# A helical minibinder on an FHA domain-containing protein

Target, an FHA domain-containing protein from Pseudomonadota: MASLSQLVDSVVVTTFEVDKPEVRVGRRADNDIRIDEISVSGHHALIECVANAYLEGTVDYYITDRSSTNGTFVNDLRISDRQRLNSGDRVRIGWNEFRFVDEDESAMEKTAYILD

Starting binder, 94 residues: NDDDEEELEEILQFVREMIQTLKDEKRDIIDEILILQKLLSKEGPSPEVAPIIIAMKIVLQIMKAIIRALLPILEEIEEELEEEIFRRREEEEQ

This is the structural model for those sequences.
């Protein structure tokens, strides 16, 4: 289960679930995550949920900028290509700040740490 | 002065790229460890293969530990660079 939480002054104001194979992000109403704010392009970014070929039940997440005017940033890096999203990543879409959380990633890390 | 700030910004960009690369590699390593754990927990590999899989898993755990140690160091460097650039920009606005 993954989510993208919008932050204003470090406070979560809205949380969006990332629960489709493709989650479209942008200002226009036909996006799955609509950010009605002038710095956001009509079709700004795309989040992809890809089933892991080797780990059953595991989903990998990626984000792509869709030629937006103000860019898409992950951890303060402007992305130019498909970028993997890791739990805890900061995502900025125009002037809007988000935190990406993948609850399954944290559980996987703890399991990988345990030796049998 | 302006050249120095541009150099700091380039170094900051490079440090950010290093941090992101290590985060992505850490995730790949976690996935690989879980795959190897799954192989060991099935009906089990042969006695000849099991030690090899265990050795591979140990190597991956060491690599993960190294990345876990490096990330906080790089993140501190990132913060120091951000603070220095911010400080220089404030001085220029006066």
């Amino acid at each position: 289960m993954a989510s993208l939480s919008q932050l204003v002054d470090s406070v979560v104001v809205t949380t969006f679930e990332v629960d489709k194979p493709e989650v479209r992000v942008g200002r226009r109403a036909d996006n799955d995550i609509r950010i009605d704010e002038i710095s956001v392009s009509g079709h700004h970014a795309l989040i992809e949920c890809v089933a892991n070929a080797y780990l059953e039940g595991t989903v990998d997440y990626y984000i792509t900028d869709r030629s937006s005017t103000n860019g898409t940033f992950v951890n303060d890096l402007r992305i130019s290509d498909r970028q993997r999203l890791n739990s805890g990543d900061r995502v900025r879409i125009g002037w809007n700040e988000f935190r990406f959380v993948d609850e399954d990633e944290s559980a996987m890390e703890k399991t990988a740490y345990i030796l049998d | 002065n302006d050249d120095d700030e541009e150099e700091l910004e380039e170094i900051l960009q490079f440090v950010r790229e290093m941090i992101q690369t290590l985060k992505d590699e850490k995730r790949d390593i976690i996935d690989e460890i879980l795959i190897l754990q799954k192989l060991l927990s099935k009906e089990g590999p042969s006695p000849e293969v099991a030690p090899i899989i265990i050795a591979m898993k140990i190597v991956l755990q060491i690599m993960k530990a190294i990345i876990r140690a490096l990330l906080p160091i790089l993140e501190e460097i990132e913060e120091e660079l951000e603070e220095e650039i911010f400080r220089r920009r404030e001085e220029e606005e006066q």

The binder's first helix crosses target loops bearing Leu55, Asp76, Leu77 and Arg84, and meets a target helix spanning Glu105 to Tyr113, which its second helix also reaches. All structures here are predicted, and every verdict on binding comes from a computed assessment of the interface, not from experiment.

Each step modifies the template, the best design so far. Substitutions are always in the binder, and target residues are identified as such.

## The first helix and its neighbours

Step 1, p.Asp24Glu + p.Arg27Leu, comes out far behind in the prediction. In the template, Asp24 hydrogen-bonds to target Gln83 and Asn86, while Arg27 forms salt bridges with target Asp60 and Glu105. The variant cannot be placed reliably, but leaving those carboxylates without a positive partner is a plausible cost.

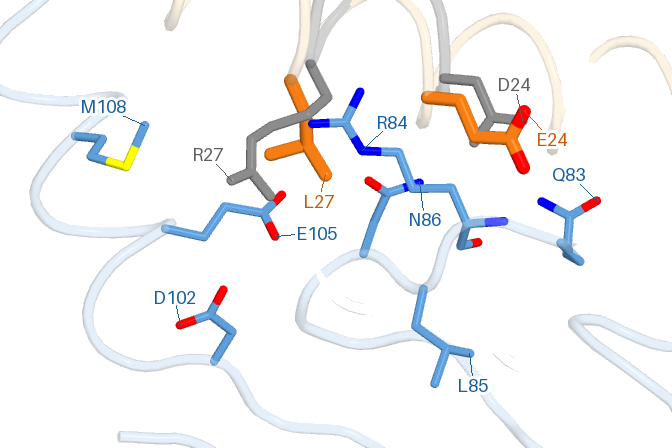
p.Arg27Leu and p.Asp24Glu, overlaid on the template's pose near target Arg84, Asn86 and Glu105, with old side chains gray, new ones orange and target residues blue. Throughout, dashed lines are the polar contacts of just the one model drawn; the discussion ignores those that don't recur across predictions.

With p.Asp28Gly + p.Ile35Ala in step 2, predicted affinity falls. Asp28 pairs with target Arg84, and Ile35 rests against target Tyr54 and Leu55. The new pose is uncertain, though both substitutions remove interacting atoms, and glycine may also weaken the helix.

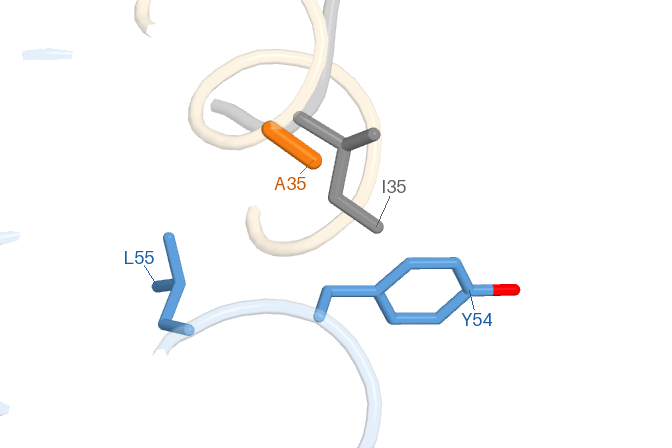
p.Ile35Ala beside target Tyr54 and Leu55.

Step 3 tries p.Arg16Val + p.Arg27Val, and predicted binding is sharply reduced. Arg16 lies on target Asp76 and Leu77, forming a salt bridge with the aspartate. No dependable pose emerges, but valine has neither the reach nor the charge to replace either arginine.

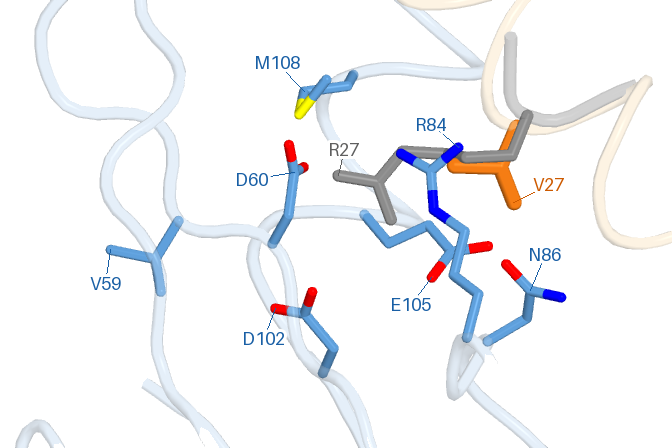
p.Arg27Val, overlaid on the template's pose near target Asp60, Asp102 and Glu105.

Step 4, p.Asp24Trp + p.Asp31Phe + p.Gln37Tyr + p.Lys57Met, comes out behind in the prediction. Besides Asp24's hydrogen bonds, it gives up Asp31's salt bridge to target Arg84; Gln37 and Lys57 only graze the target. The aromatic rings may be too bulky, but without a trustworthy pose the cause stays open.

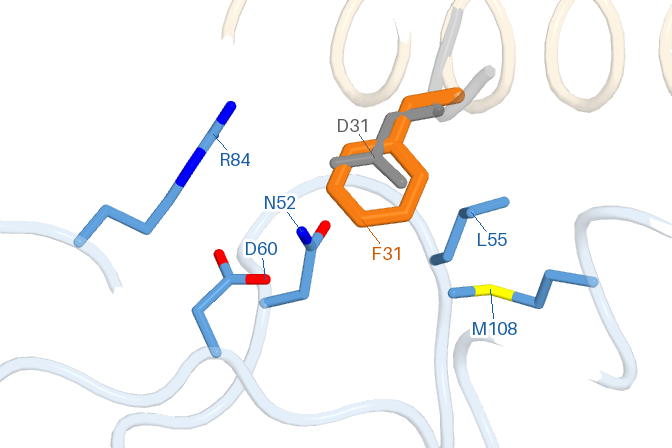
p.Asp31Phe near target Leu55, Asp60 and Arg84.

Predicted affinity falls with step 5, p.Arg16Tyr + p.Gln61Tyr. Tyrosine cannot reproduce Arg16's salt bridge, and it may fit poorly where Gln61, on the second helix, hydrogen-bonds to the backbone of target Ala112. Again the placement is unresolved.

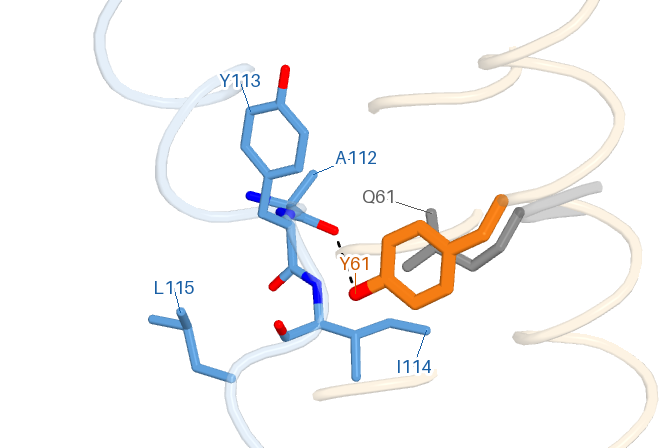
p.Gln61Tyr beside target Ala112, Tyr113, Ile114 and Leu115.

## The loops around target Asp76 and Asn86

In step 6, p.Asp24Asn + p.Glu78Arg, predicted binding is improved, and the variant becomes the template. Asn24 keeps the hydrogen bond to target Asn86 but loses the one to target Gln83. Glu78 sat close to target Asp76, like charge against like, whereas Arg78 makes no persistent contact here. Relief of that repulsion could explain the gain, though neither substitution is tested alone.

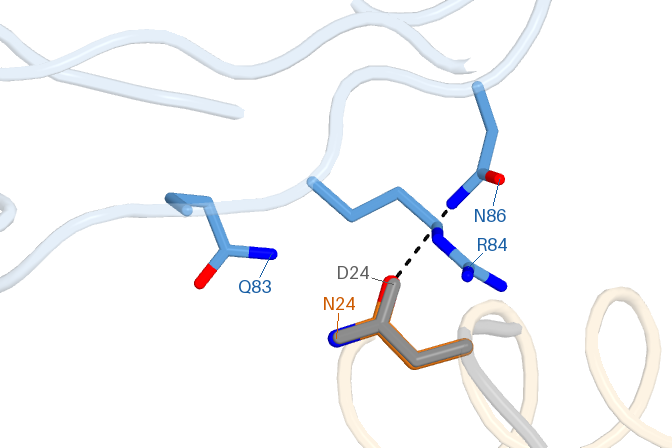
p.Asp24Asn among target Gln83, Arg84 and Asn86.

Step 7 introduces p.Gln13Leu + p.Gln20Asn and comes out behind in the prediction. Residue 13 merely brushes target Leu77 in either form. The shorter Asn20 still lies against that leucine, but hydrogen-bonds to target Gln83 instead of target Asn75, suggesting that reaching Asn75 matters.

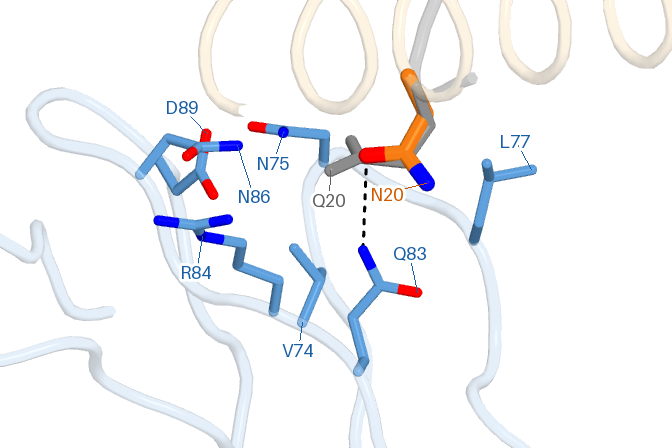
p.Gln20Asn near target Asn75, Leu77 and Gln83.

## The target helix and the surfaces beside it

With step 8, p.Gln37Ser + p.Lys64Leu, predicted affinity rises sharply, and both substitutions are kept. Ser37 gives up the hydrogen bond that Gln37 makes in this template to the backbone of target Thr111. Leu64 settles against target Ala112 and Tyr113, which lysine scarcely reached. Elsewhere Ile30 gains target Ala112, Lys57 pairs with target Asp116, and Gln61 bonds to the backbone of target Ile114. A nonpolar side chain on this nonpolar patch probably helps seat the second helix.

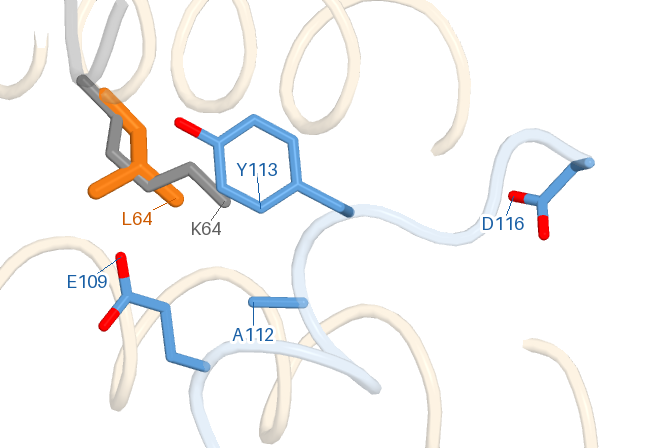
p.Lys64Leu near target Glu109, Ala112, Tyr113 and Asp116.

Step 9, p.Leu34Met + p.Ser37Leu, comes out ahead in the prediction and becomes the template. Met34 retains leucine's contacts with target Leu55, Met108 and Thr111, although it and Ile30 both lose target Ala112. Leu37 just grazes target Thr111. Flexible methionine may fit better, but the contacts do not account for the gain.

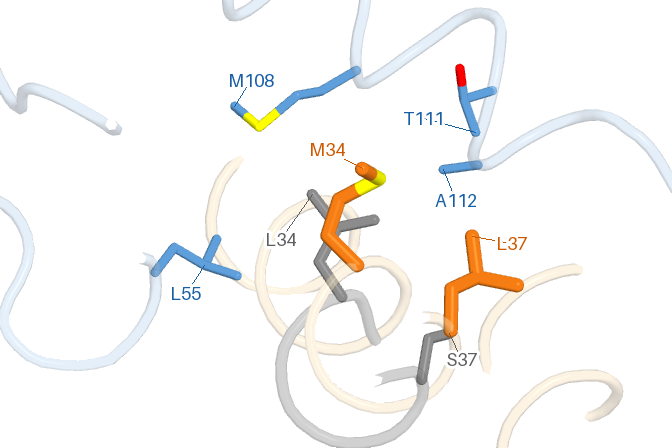
p.Leu34Met and p.Ser37Leu by target Leu55, Met108, Thr111 and Ala112.

Predicted binding is greatly reduced in step 10, p.Arg16Gly + p.Leu37Phe. Gly16 loses the salt bridge to target Asp76 and nearly all contact with target Leu77, while Phe37 finds no steady partner. Since Leu37 had little contact to lose, the arginine is the likelier cause, consistent with steps 3 and 5.

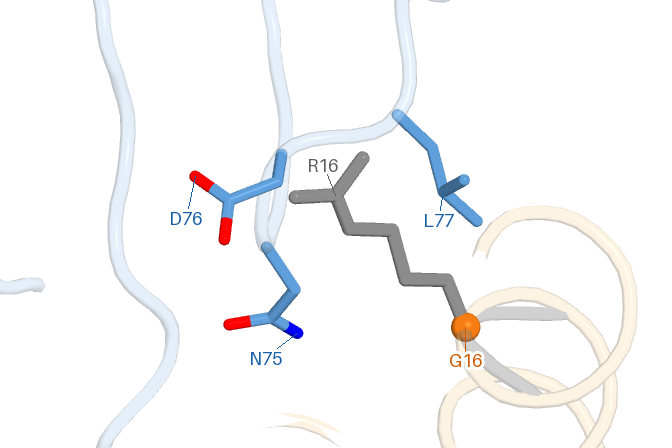
p.Arg16Gly beside target Asn75, Asp76 and Leu77.

Step 11, p.Asp31Val + p.Leu71Met, leaves predicted affinity about the same, so the template stays. Val31 still touches target Leu55, shedding both the attraction to target Arg84 and the repulsion from target Asp60, which may cancel. Residue 71 stays clear of the target. Arg27 trades packing against target Arg84 for a bond to the backbone of target Val59, and Lys57 loses its salt bridge.

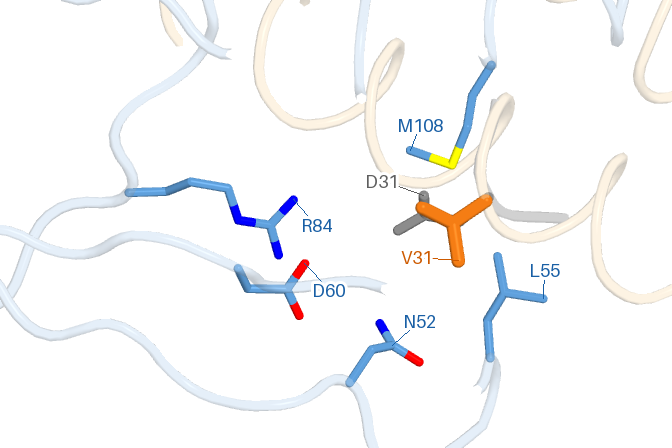
p.Asp31Val near target Leu55, Asp60 and Arg84.

Step 12, p.Leu36Phe + p.Arg68Leu, comes out roughly level in the prediction and is not adopted. Residue 36 has no lasting target contact either way. Leu68 keeps arginine's packing against target Tyr113 without its salt bridge to target Glu109. That bridge seems dispensable, though new contacts from Arg27 to target Val59 and Ile30 to target Ala112 could compensate.

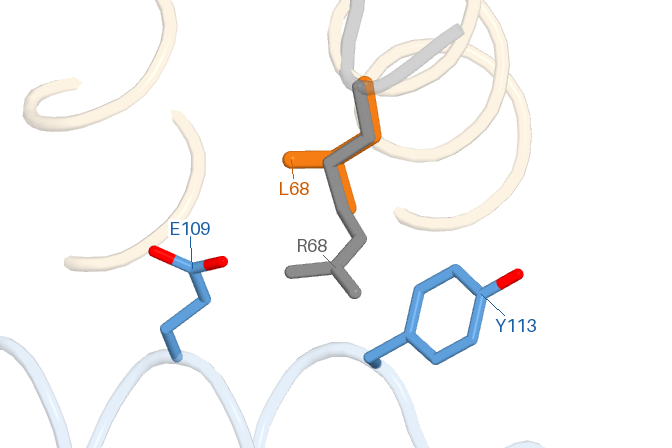
p.Arg68Leu beside target Glu109 and Tyr113.

## Across the loops and the target helix

Step 13 combines p.Gln20His + p.Lys26Arg + p.Ile35Val + p.Arg68Leu; predicted affinity rises, and all are carried forward. His20 packs against target Val74, Asn75 and Leu77 and hydrogen-bonds to both target Asn75 and Gln83, whereas Gln20 and Asn20 each reached only one of that pair. Residue 26 exchanges a salt bridge with target Glu109 for a bond to the backbone of target Ser87. Val35 keeps target Leu55 but loses Tyr54, and Leu68 behaves as before.

Nearby, Lys23, Asn24 and Arg27 gain contacts with target Asn75, Arg84 and Asn86, respectively. Target Arg84 no longer meets Arg27's like charge, but loses its bridge to Asp31. A closer fit to these loops is a reasonable reading, with no single substitution proven responsible.

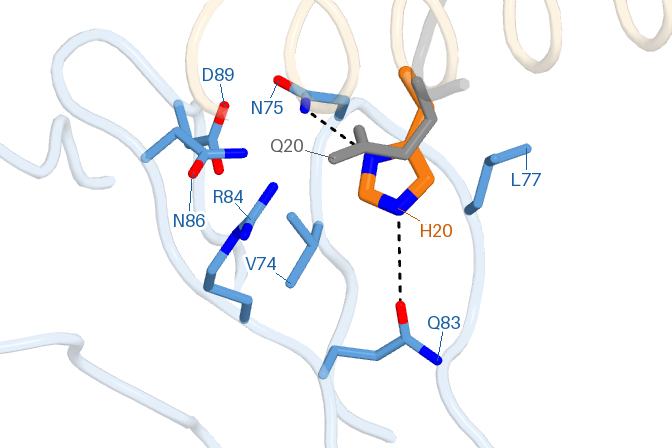
p.Gln20His among target Val74, Asn75, Leu77 and Gln83.

For p.Glu17Val + p.Leu68Lys in step 14, predicted binding is essentially unchanged, and the template stands. Val17 touches target Leu77 as glutamate did. Lys68 stays on target Tyr113 and restores the bridge to target Glu109, again suggesting that this charge pair adds little.

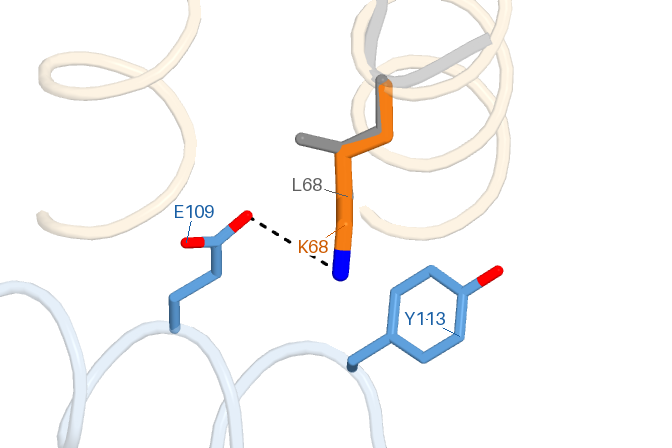
p.Leu68Lys beside target Glu109 and Tyr113.

Step 15, p.Gln13Asp + p.Glu17Val, also finishes about even in the prediction and is set aside. Asp13 loses a faint contact with target Leu77, while Val17 maintains its own. Both positions appear to be tolerant edges of the site.

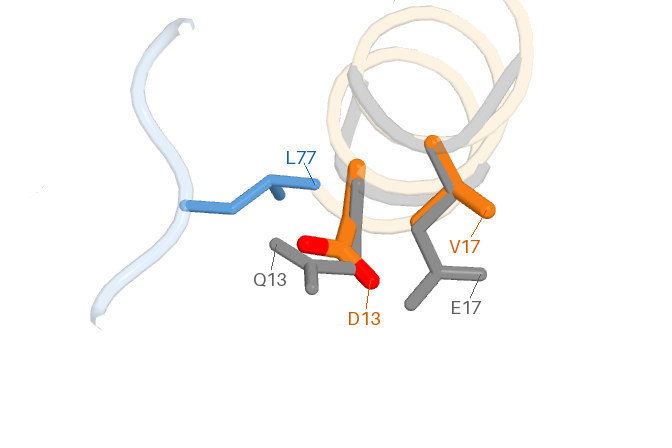
p.Glu17Val and p.Gln13Asp near target Leu77.

With step 16, p.Ile30Gly + p.Met34Phe, predicted affinity falls steeply. In the template, Ile30 covers target Met108 and Glu109, and Met34 fits against target Leu55, Met108 and Thr111. The variant has no reliable pose; glycine may leave a cavity and loosen the helix, while rigid phenylalanine may crowd its neighbours.

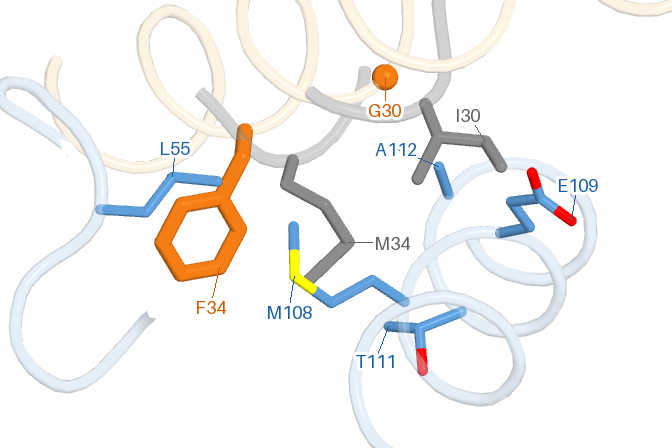
p.Met34Phe and p.Ile30Gly near target Leu55, Met108 and Ala112.

## The overall design

The best design is that of step 13, far ahead of the start in predicted binding and with a confidently modelled interface: NDDDEEELEEILQFVREMIHTLKNERRDIIDEIMVLLKLLSKEGPSPEVAPIIIAMKIVLQIMLAIILALLPILEEIREELEEEIFRRREEEEQ

In this model Arg27 also pairs with target Asp102, and Glu75 with target Arg90. Arg78 now bridges to target Asp76, although it lies near the like charge of target Arg90.

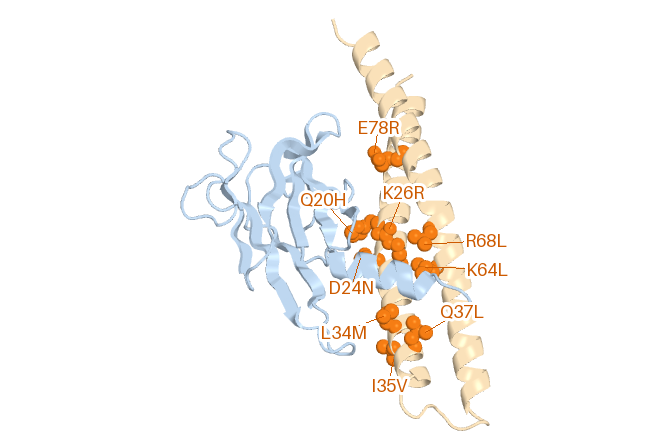
The final complex, with the target pale blue, the binder pale orange and side chains that differ from the start as orange spheres.

## What this target wants

Because substitutions always came in groups, preferences at single positions are inferences. The predictions favor arginine at binder positions 16 and 27, facing target Asp76 and the acidic cluster of Asp60, Asp102 and Glu105. Every variant replacing either arginine fell behind. Along the target loops, they favor a polar side chain with enough reach at 20, such as histidine, a compact one at 24, such as asparagine, and Asp28 opposite target Arg84.

Around target Leu55 and Met108, the models prefer medium-sized nonpolar residues: Ile30, Met34 and Val35. On the second helix they favor Leu64 against target Ala112 and Tyr113, with Gln61 bonding to the adjacent backbone. Position 68 accepts leucine, lysine or arginine, each lying on target Tyr113, and positions 17 and 31 tolerate valine.

The predictions argue against glycine at contact positions in the first helix and against an acid at 78, near target Asp76. They also counsel caution with large aromatics at 16, 24, 31, 34, 37 and 61, which appeared only in variants with reduced predicted affinity.